The target is the ferredoxin-type protein NapF from Betaproteobacteria.

Target sequence: MHPRRRQFLRAPISAATPPRRPPNAVHEHRLALLCDACGECVAACPTDIIVLRDGLPELDFSRGECRLCGDCARACKPAALAPADAVRLDLRARIGATCLAIRGVECRICGDHCEAGAIRFRPARGGIRLPEIVPDACTGCGACFAPCPEAAIDIHPIMECST

Starting minibinder sequence: QYSIDELEKLAKEFMKKVIKKVEELKKKKIKVEQLYLQIYRYKDEDGKEYIEIGYWINFKGENYLGYFEIDPDDDEELLEEFLDFILEQ

Computed backbone of the complex, before any changes:
């Protein structure tokens, strides 16, 4: 007498997109329950990119990049940033319309900062090469964000479907 | 009876099936506007590991989140139920 009908949770949220969480962050519902706002992850980050917003950790790529080191997760006693064998960062880079190359001015700055080799420069009209993110190669580290002279880079959560 | 690694593999297969089905139905003007899925591997206080799939959904101008555990004994039924959930309101 146990029908296999699952009711899926519908916890309402005002934000349209997930926040940019540090590596190994648990799902948002658990994050709010586990995080005690102790700030140990902030202190542990070697590039000082973790800030607390509304008592929860968030990445600020204007301050630098994630080195994918996992130090923030190791410092998180309540495991709101969970211990794991591998460092998980659920973010990807996207290049927006203010990019100098898209507007016809030669620029390779994002590629010069991309250690993962995720940014290719595709030939386009007028002899300019356009940057293109290879999604599967991008680690989401954000190294390309701050150096961009036009602030054209967005580091966003991985999205499976957009209509 | 399933190891944690086997459960994680099943969760990855489940997510691939969801993504594939959503992409197939995109041409039919589905109501889901944005879908974020992620697999989470947790350990409880007793050291027991488990796998959850977490979601964040934009649907008809509303945003909501949730999660569920993968069920290896009933994964086809779970898939149908989750697809019904995300494709209908």
């Amino acid at each position: 007498m146990h029908p296999r009908r699952r009711q899926f949770l519908r916890a309402p949220i005002s934000a349209a997109t997930p926040p940019r969480r540090p590596p190994n962050a648990v799902h948002e519902h658990r994050l709010a329950l586990l995080c005690d706002a102790c700030g140990e992850c902030v202190a542990a980050c070697p590039t000082d990119i973790i800030v607390l917003r509304d008592g929860l950790p968030e990445l600020d790529f204007s301050r630098g990049e994630c080195r994918l080191c996992g130090d923030c997760a190791r410092a998180c006693k309540p495991a709101a940033l969970a211990p794991a064998d591998a460092v998980r960062l659920d973010l990807r880079a996207r290049i927006g319309a203010t990019c100098l190359a898209i507007r016809g001015v030669e620029c390779r700055i994002c590629g010069d900062h991309c250690e993962a080799g995720a940014i290719r420069f595709r030939p386009a009209r007028g002899g300019i090469r356009l940057p293109e993110i290879v999604p599967d190669a991008c680690t989401g580290c954000g190294a390309c964000f701050a150096p961009c002279p036009e602030a054209a880079i967005d580091i966003h959560p991985i999205m499976e479907c957009s209509t | 009876q399933y190891s944690i690694d086997e459960l994680e593999k099943l969760a990855k297969e489940f997510m691939k099936k969801v993504i594939k089905k959503v992409e197939e139905l995109k041409k039919k003007k589905i109501k889901v506007e944005q879908l974020y899925l992620q697999i989470y591997r947790y350990k409880d206080e007793d050291g027991k590991e488990y796998i959850e799939i977490g979601y964040w959904i934009n649907f008809k101008g509303e945003n909501y989140l949730g999660y569920f555990e993968i069920d290896p004994d009933d994964d086809e039924e779970l898939l149908e139920e989750f697809l019904d959930f995300i494709l209908e309101q």

All structures and binding outcomes described here are computational estimates, and none has been measured.

## Design 1: Leu37→Lys + Tyr64→Leu

In the starting binder, our first reference, Leu37 on strand 1 rests against target Glu160, while Tyr64 on strand 3 lies against target Arg10 and hydrogen-bonds to it. With both replaced, the design is expected to be a much weaker binder and is set aside.

Its placement on the target is too uncertain to reveal new contacts. Putting a charge at a hydrophobic strand position may be costly, as may losing the tyrosine hydroxyl, but the effects cannot be separated.

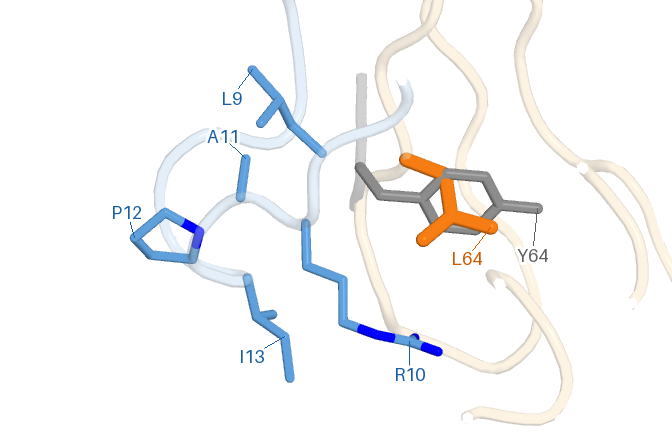
Tyr64→Leu near target Arg10 and Ala11, with the old side chain gray, the new one orange and target residues blue. Throughout, dashed lines are the polar contacts of just the one model drawn; some don't hold up in repeat predictions, and the text doesn't count them.

## Design 2: Tyr50→Phe + Leu65→Phe

Binder Tyr50, on strand 2, only grazes target Arg30. Leu65, on strand 3, pairs its backbone with target Ala11 and fits against Ile13 and His29. A weaker binder is expected, so the reference stays.

No reliable arrangement of the complex emerges. Since Leu65 is the more involved residue, one plausible reading is that a rigid phenyl ring fits its space poorly.

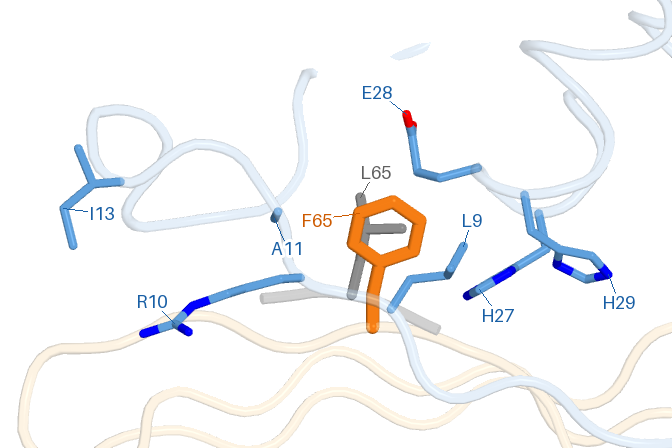
Leu65→Phe among target Ala11, Ile13 and His29.

## Design 3: Gln38→Asp + Tyr42→Val + Tyr55→Phe + Phe85→Leu

Binder Gln38 hydrogen-bonds to target Asp90. Tyr42 contacts target Val26 and Arg30 and bonds to the His27 backbone, Tyr55 bonds to the target's Leu9 backbone, and Phe85 on helix 2 meets target Phe8 and Arg10. This combination is expected to bind far more weakly and is dropped.

The new contacts cannot be assigned. Aspartate would probably repel Asp90, and the smaller valine and leucine would offer less surface for packing.

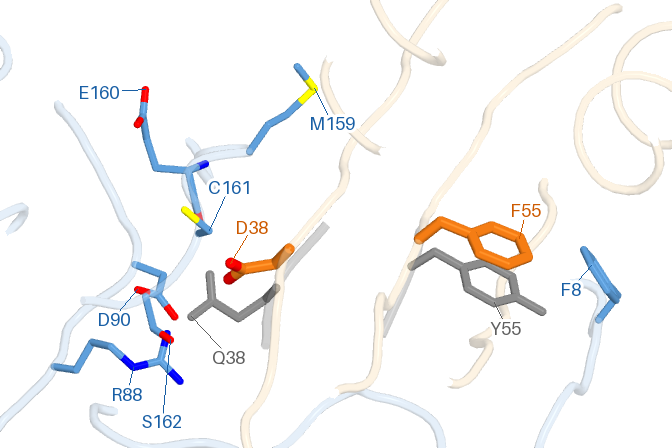
Gln38→Asp and Tyr55→Phe with target Phe8, Arg88 and Asp90.

## Design 4: Ile19→Arg + Tyr40→Val

Ile19, on binder helix 1, touches target Glu160, and Tyr40 on strand 1 spans target Val26, His27 and Arg88. The pair gives what is expected to be a weaker binder, leaving the reference in place.

Arg19 forms a salt bridge with Glu160, but Val40 reaches only His27. Binder Glu33 and Leu35 also lose backbone hydrogen bonds to target Thr163 and Glu160. A new salt bridge apparently does not repay the lost packing and strand pairing.

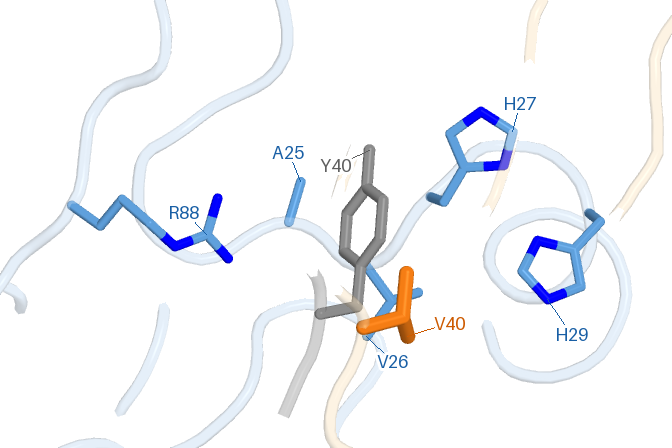
Tyr40→Val beside target Val26, His27 and Arg88.

## Design 5: Gln34→Met + Glu81→Lys

Gln34 on binder strand 1 contacts target Met159. Glu81 on helix 2 lies against target Arg5 and Phe8 and hydrogen-bonds to the Arg6 backbone. Expected binding is weaker, and neither replacement is kept.

The model does not settle on a dependable complex. Charge reversal is a reasonable suspect, because Lys81 would face the target's positive run of Arg4, Arg5 and Arg6.

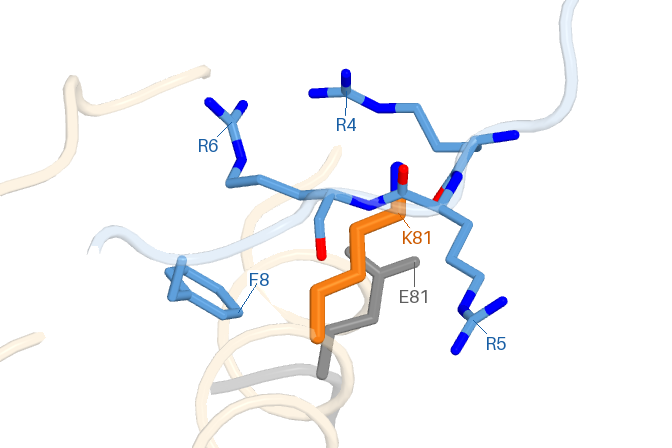
Glu81→Lys, laid onto the earlier design's pose, near target Arg4, Arg5, Arg6 and Phe8.

## Design 6: Gln34→Lys + Phe59→Met + Tyr64→Ile + Tyr67→Phe

Binder Gln34 touches target Met159, while Phe59 has no lasting target contact. On strand 3, Tyr64 hydrogen-bonds to target Arg10, and Tyr67 meets target Leu9, His27 and His29. This design is expected to be a stronger binder and becomes the reference.

Ile64 lies against target Arg10 and Ala11, Phe67 retains His27, Met59 brushes Arg10, and Lys34 sits near the similarly charged target Arg94. Meanwhile, binder Met15, Lys16 and Ile19 gain contact with Met159. That packing may help, as may isoleucine's preference for strands, but no single replacement can take the credit.

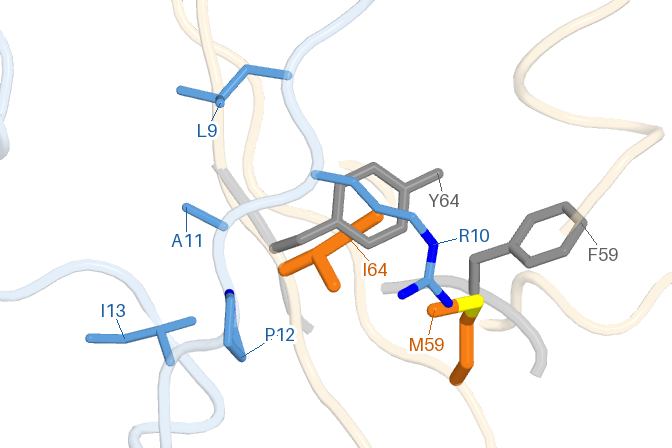
Tyr64→Ile and Phe59→Met near target Arg10 and Ala11.

## Design 7: Leu35→Met + Trp56→Tyr + Phe68→Met + Phe82→Leu

Binder Leu35 pairs with the backbone of target Cys161. Trp56 on strand 2 nestles among target Ile13, Ala15 through Pro19, and Glu28, hydrogen-bonding to the loop's backbone. Phe68 and Phe82 both contact target Phe8. The expectation is a much weaker binder, and the reference holds.

How it would dock is unclear. Tyrosine probably cannot fill the space of tryptophan's larger ring system, and Phe8 would lose aromatic partners at the same time.

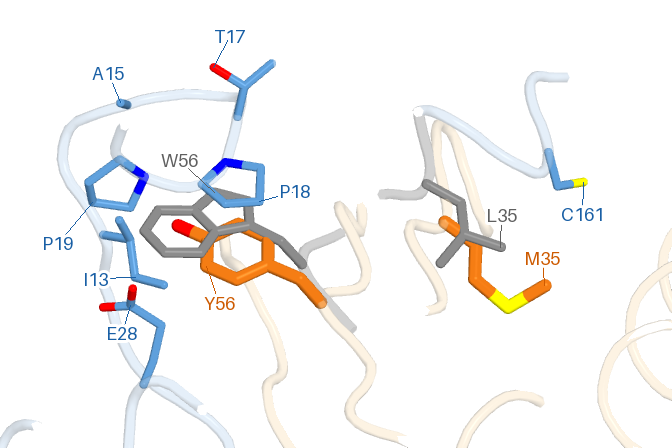
Trp56→Tyr and Leu35→Met with target Ile13, Pro18, Pro19 and Cys161.

## Design 8: Ile19→Gln + Tyr55→Phe

Binder Ile19 now lies along target Met159, Glu160 and Cys161. Tyr55 touches target Phe8 and bonds to the Leu9 backbone. Binding is expected to be about the same, and the replacements are not carried forward.

Gln19 still reaches Met159 and Cys161, while Phe55 contacts target Phe8 and Arg10. The tyrosine's hydrogen bond disappears, but binder Phe67 gains a backbone bond to Leu9, which may compensate.

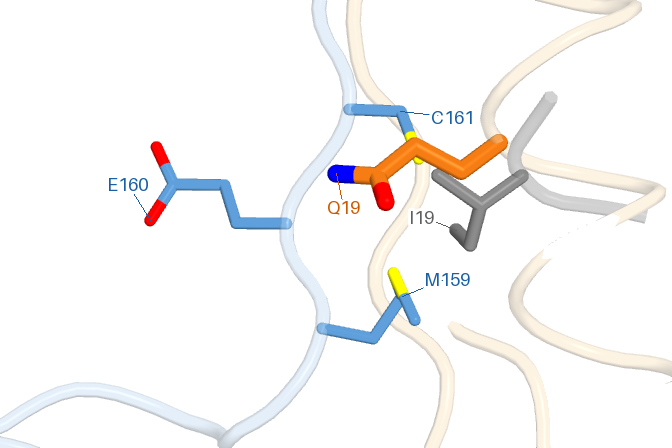
Ile19→Gln alongside target Met159, Glu160 and Cys161.

## Design 9: Lys12→Arg + Glu52→Asn

Lys12 on binder helix 1 skims target Met159, and Glu52 on strand 2 forms a salt bridge with target Arg30. The result is expected to be a comparable binder, so the reference is unchanged.

Arg12 sits near the positive target Arg88, and Asn52 makes only glancing contact with Arg30. Both look unfavorable, so the lack of a penalty suggests that these charge interactions contribute little, perhaps because water screens them.

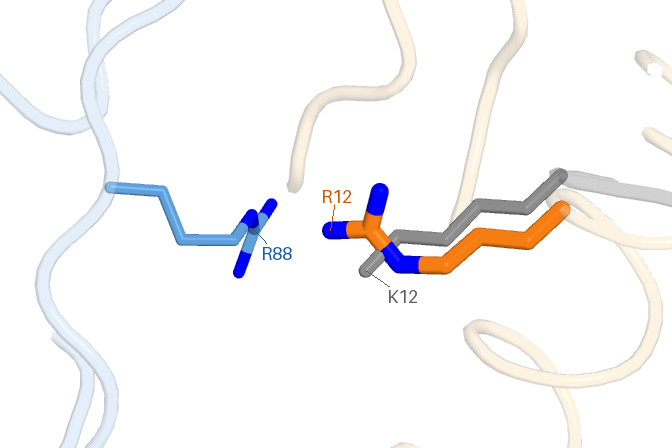
Lys12→Arg near target Arg88.

## Design 10: Glu23→Lys + Lys26→Met

These helix 1 residues face the target's C-terminal tail, with Glu23 against target Cys161 and Lys26 against Thr163. Replacing them is expected to give a stronger binder, which becomes the reference.

Lys23 keeps the Cys161 contact, and Met26 extends across target Cys161, Ser162 and Thr163. Methionine's flexible, uncharged chain plausibly suits this extended segment, although its effect is not isolated. The gain comes despite a lost hydrogen bond from binder Val32 to Thr163 and a lost salt bridge from Asp84 to target Arg5.

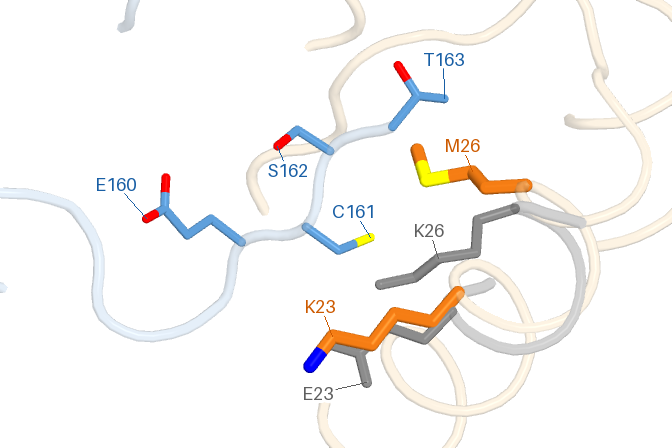
Lys26→Met and Glu23→Lys beside target Cys161, Ser162 and Thr163.

## Design 11: Ile19→Met + Leu35→Asp + Leu37→Ala + Asp84→Leu

Binder Ile19 covers target Met159 through Cys161, while Leu35 and Leu37 make backbone hydrogen bonds with Cys161 and Met159. Asp84 now has no persistent target partner. A far weaker binder is expected, and the design is discarded.

No trustworthy contacts are available. Although backbone bonds do not directly involve side chains, aspartate and alanine favor strands less than leucine does and remove hydrophobic bulk, so they may unsettle the edge that pairs with the target.

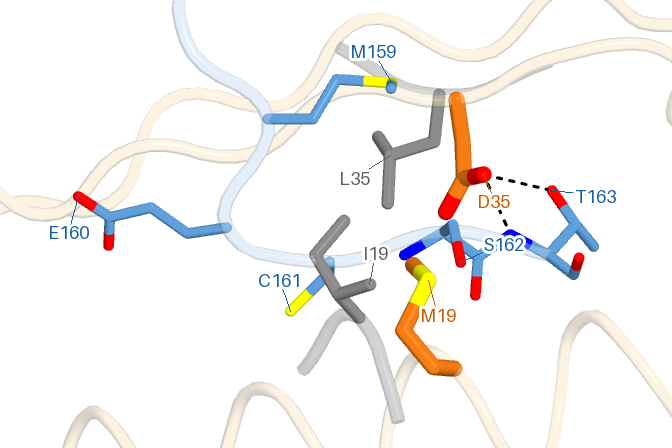
Leu35→Asp and Ile19→Met with target Met159 through Thr163.

## Design 12: Arg41→Ile + Tyr55→Trp + Leu78→Gln

Arg41 on binder strand 1 touches target Arg88 despite their shared charge. Tyr55 contacts target Phe8, and Leu78 on helix 2 meets both Phe8 and Arg6. This design is expected to be a much weaker binder and is not adopted.

Ile41 lightly touches target Ala82 and Arg88, Trp55 stays on Phe8, and Gln78 leaves Phe8 and scarcely reaches Arg6. Binder Lys16 and Ile19 also lose target Met159. Reduced hydrophobic packing seems to outweigh any relief from charge repulsion.

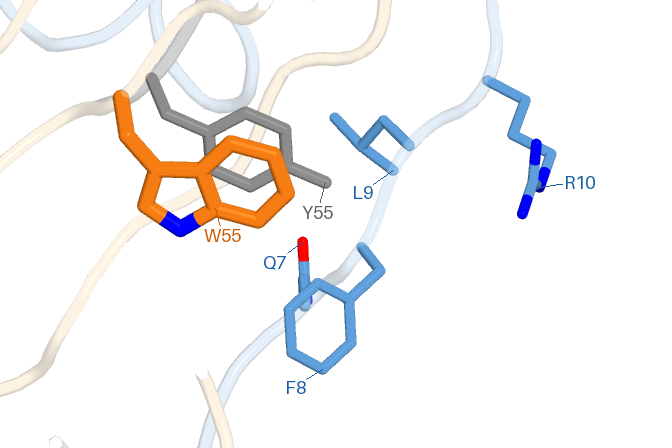
Tyr55→Trp beside target Phe8, Leu9 and Arg10.

## Design 13: Lys34→Ile + Glu52→Leu

Binder Lys34 rests against target Ser162, and Glu52 bridges to target Arg30. With both made hydrophobic, expected binding is much weaker, and the reference stands.

The complex is too uncertain for contacts to explain this. Losing the salt bridge is unlikely to be the whole reason, since design 9 tolerates asparagine at position 52. One or both sites may instead prefer a polar side chain.

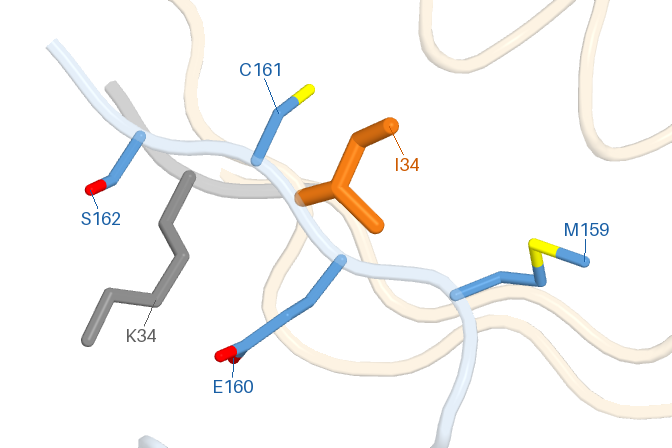
Lys34→Ile, laid onto the earlier design's pose, near target Met159 through Ser162.

## Design 14: Asn63→Pro + Phe67→Tyr

On binder strand 3, Asn63 pairs with target Ile13 and hydrogen-bonds to the backbone of Ser14 and Ala15. Phe67 contacts target Leu9 and His27. These replacements are expected to make a far weaker binder and are left behind.

Pro63 keeps a backbone bond to Ile13 and touches Ala15, but the bonds to Ser14 and Ala15 vanish. Tyr67 contacts only His27. Proline cannot donate hydrogen bonds, making it the likelier cause, though the restored tyrosine may contribute.

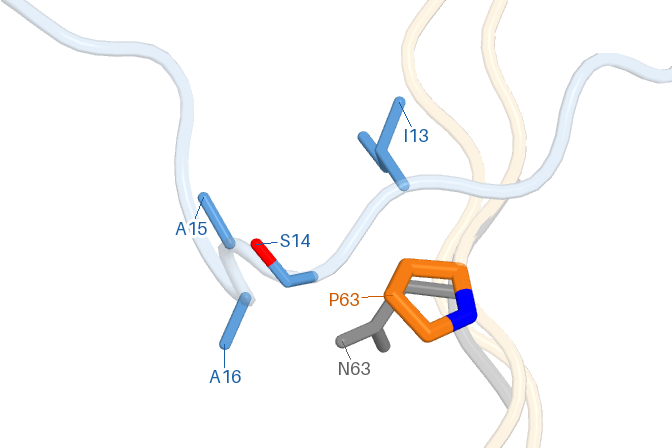
Asn63→Pro beside target Ile13, Ser14 and Ala15.

## Design 15: Ile30→Phe + Ile39→Asn + Ile70→Phe

Binder Ile30 and Ile70 sit in loops without sustained target contact, while Ile39 on strand 1 bonds through its backbone to target Asp90. A stronger binder is expected, and this design becomes the reference.

Neither phenylalanine engages the target, and Asn39 only grazes Asp90. Elsewhere, binder Gln38 gains packing against Asp90, Tyr50 a hydrogen bond to target Arg30, and Leu65 contact with target Glu28, while Asp71 loses its salt bridge to target Arg6. The replaced residues' contacts do not explain the gain, which may reflect an adjustment of the binder's fold.

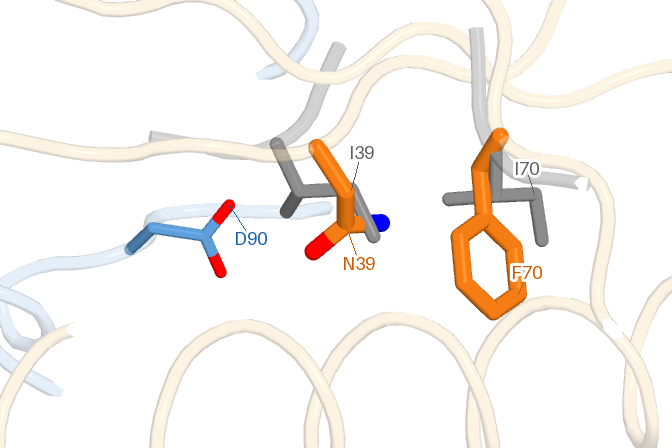
Ile39→Asn and Ile70→Phe with target Asp90.

## Design 16: Leu37→Phe + Glu62→Lys + Glu77→Asp

Binder Leu37 pairs with target Met159, Glu62 on strand 3 forms a salt bridge with target Arg10, and Glu77 on helix 2 just reaches target Arg4. The design is expected to be a much weaker binder, so the reference remains.

Phe37 keeps the backbone pairing and adds packing against Met159, but Lys62 and Asp77 have no stable target partners. Binder Glu8 also loses its salt bridge to target Arg88. Reversing the charge beside Arg10 is a plausible cause, though it is not tested alone.

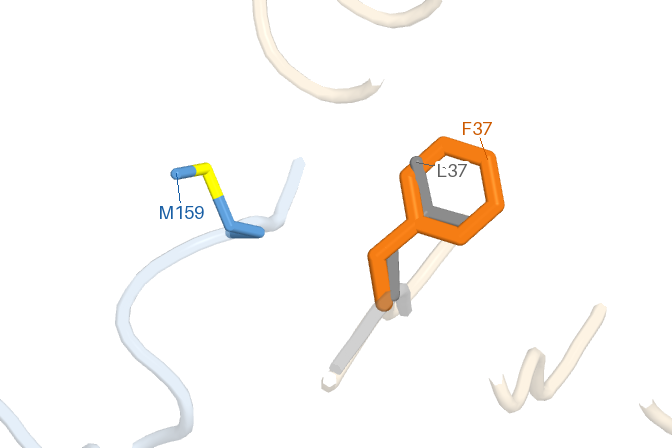
Leu37→Phe beside target Met159.

## What the predictions favor

Design 15 is the best overall and is expected to be a much stronger binder than the starting sequence. It carries the replacements of designs 6, 10 and 15.

Final sequence: QYSIDELEKLAKEFMKKVIKKVKELMKKKFKVEKLYLQNYRYKDEDGKEYIEIGYWINMKGENILGFFEFDPDDDEELLEEFLDFILEQ

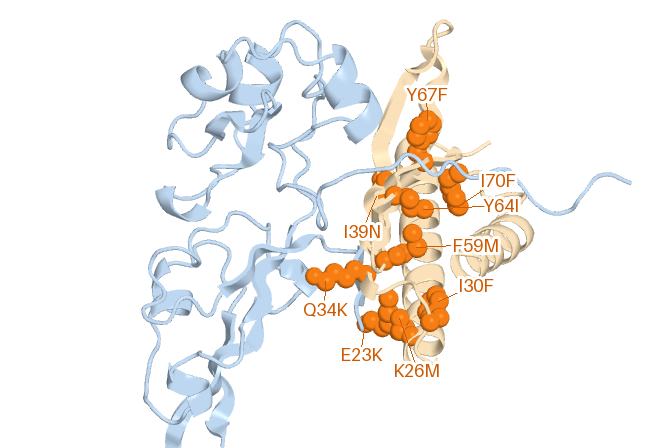
The final complex, with the target pale blue, the binder pale orange and side chains that differ from the start as orange spheres.

The predictions favor a binder that pairs backbones with both ends of NapF and supports that pairing with hydrophobic side chains. At the target's C-terminal strand, binder Glu33, Leu35 and Leu37 supply the hydrogen bonds, while Met15, Ile19, Val22 and Met26 pack alongside. Near the target's N terminus, binder Asn63 and Leu65 provide the pairing, and the large ring of Trp56 fills the adjoining loop.

Target Phe8 is best surrounded by aromatic or aliphatic residues at binder positions 55, 68, 78, 82 and 85, and target Val26 and His27 by tyrosines at 40 and 42. Acidic residues at binder positions 62 and 81 appear to suit the target's N-terminal arginines, whereas the salt bridge at 52 seems dispensable.

Because the replacements come in groups, the cautions are inferences. The predictions argue against charges at binder positions 35 and 37, an acid at 38, lysine at 62 or 81, proline at 63, smaller side chains at 40, 42 or 56, a polar residue at 78, and making 34 and 52 hydrophobic together.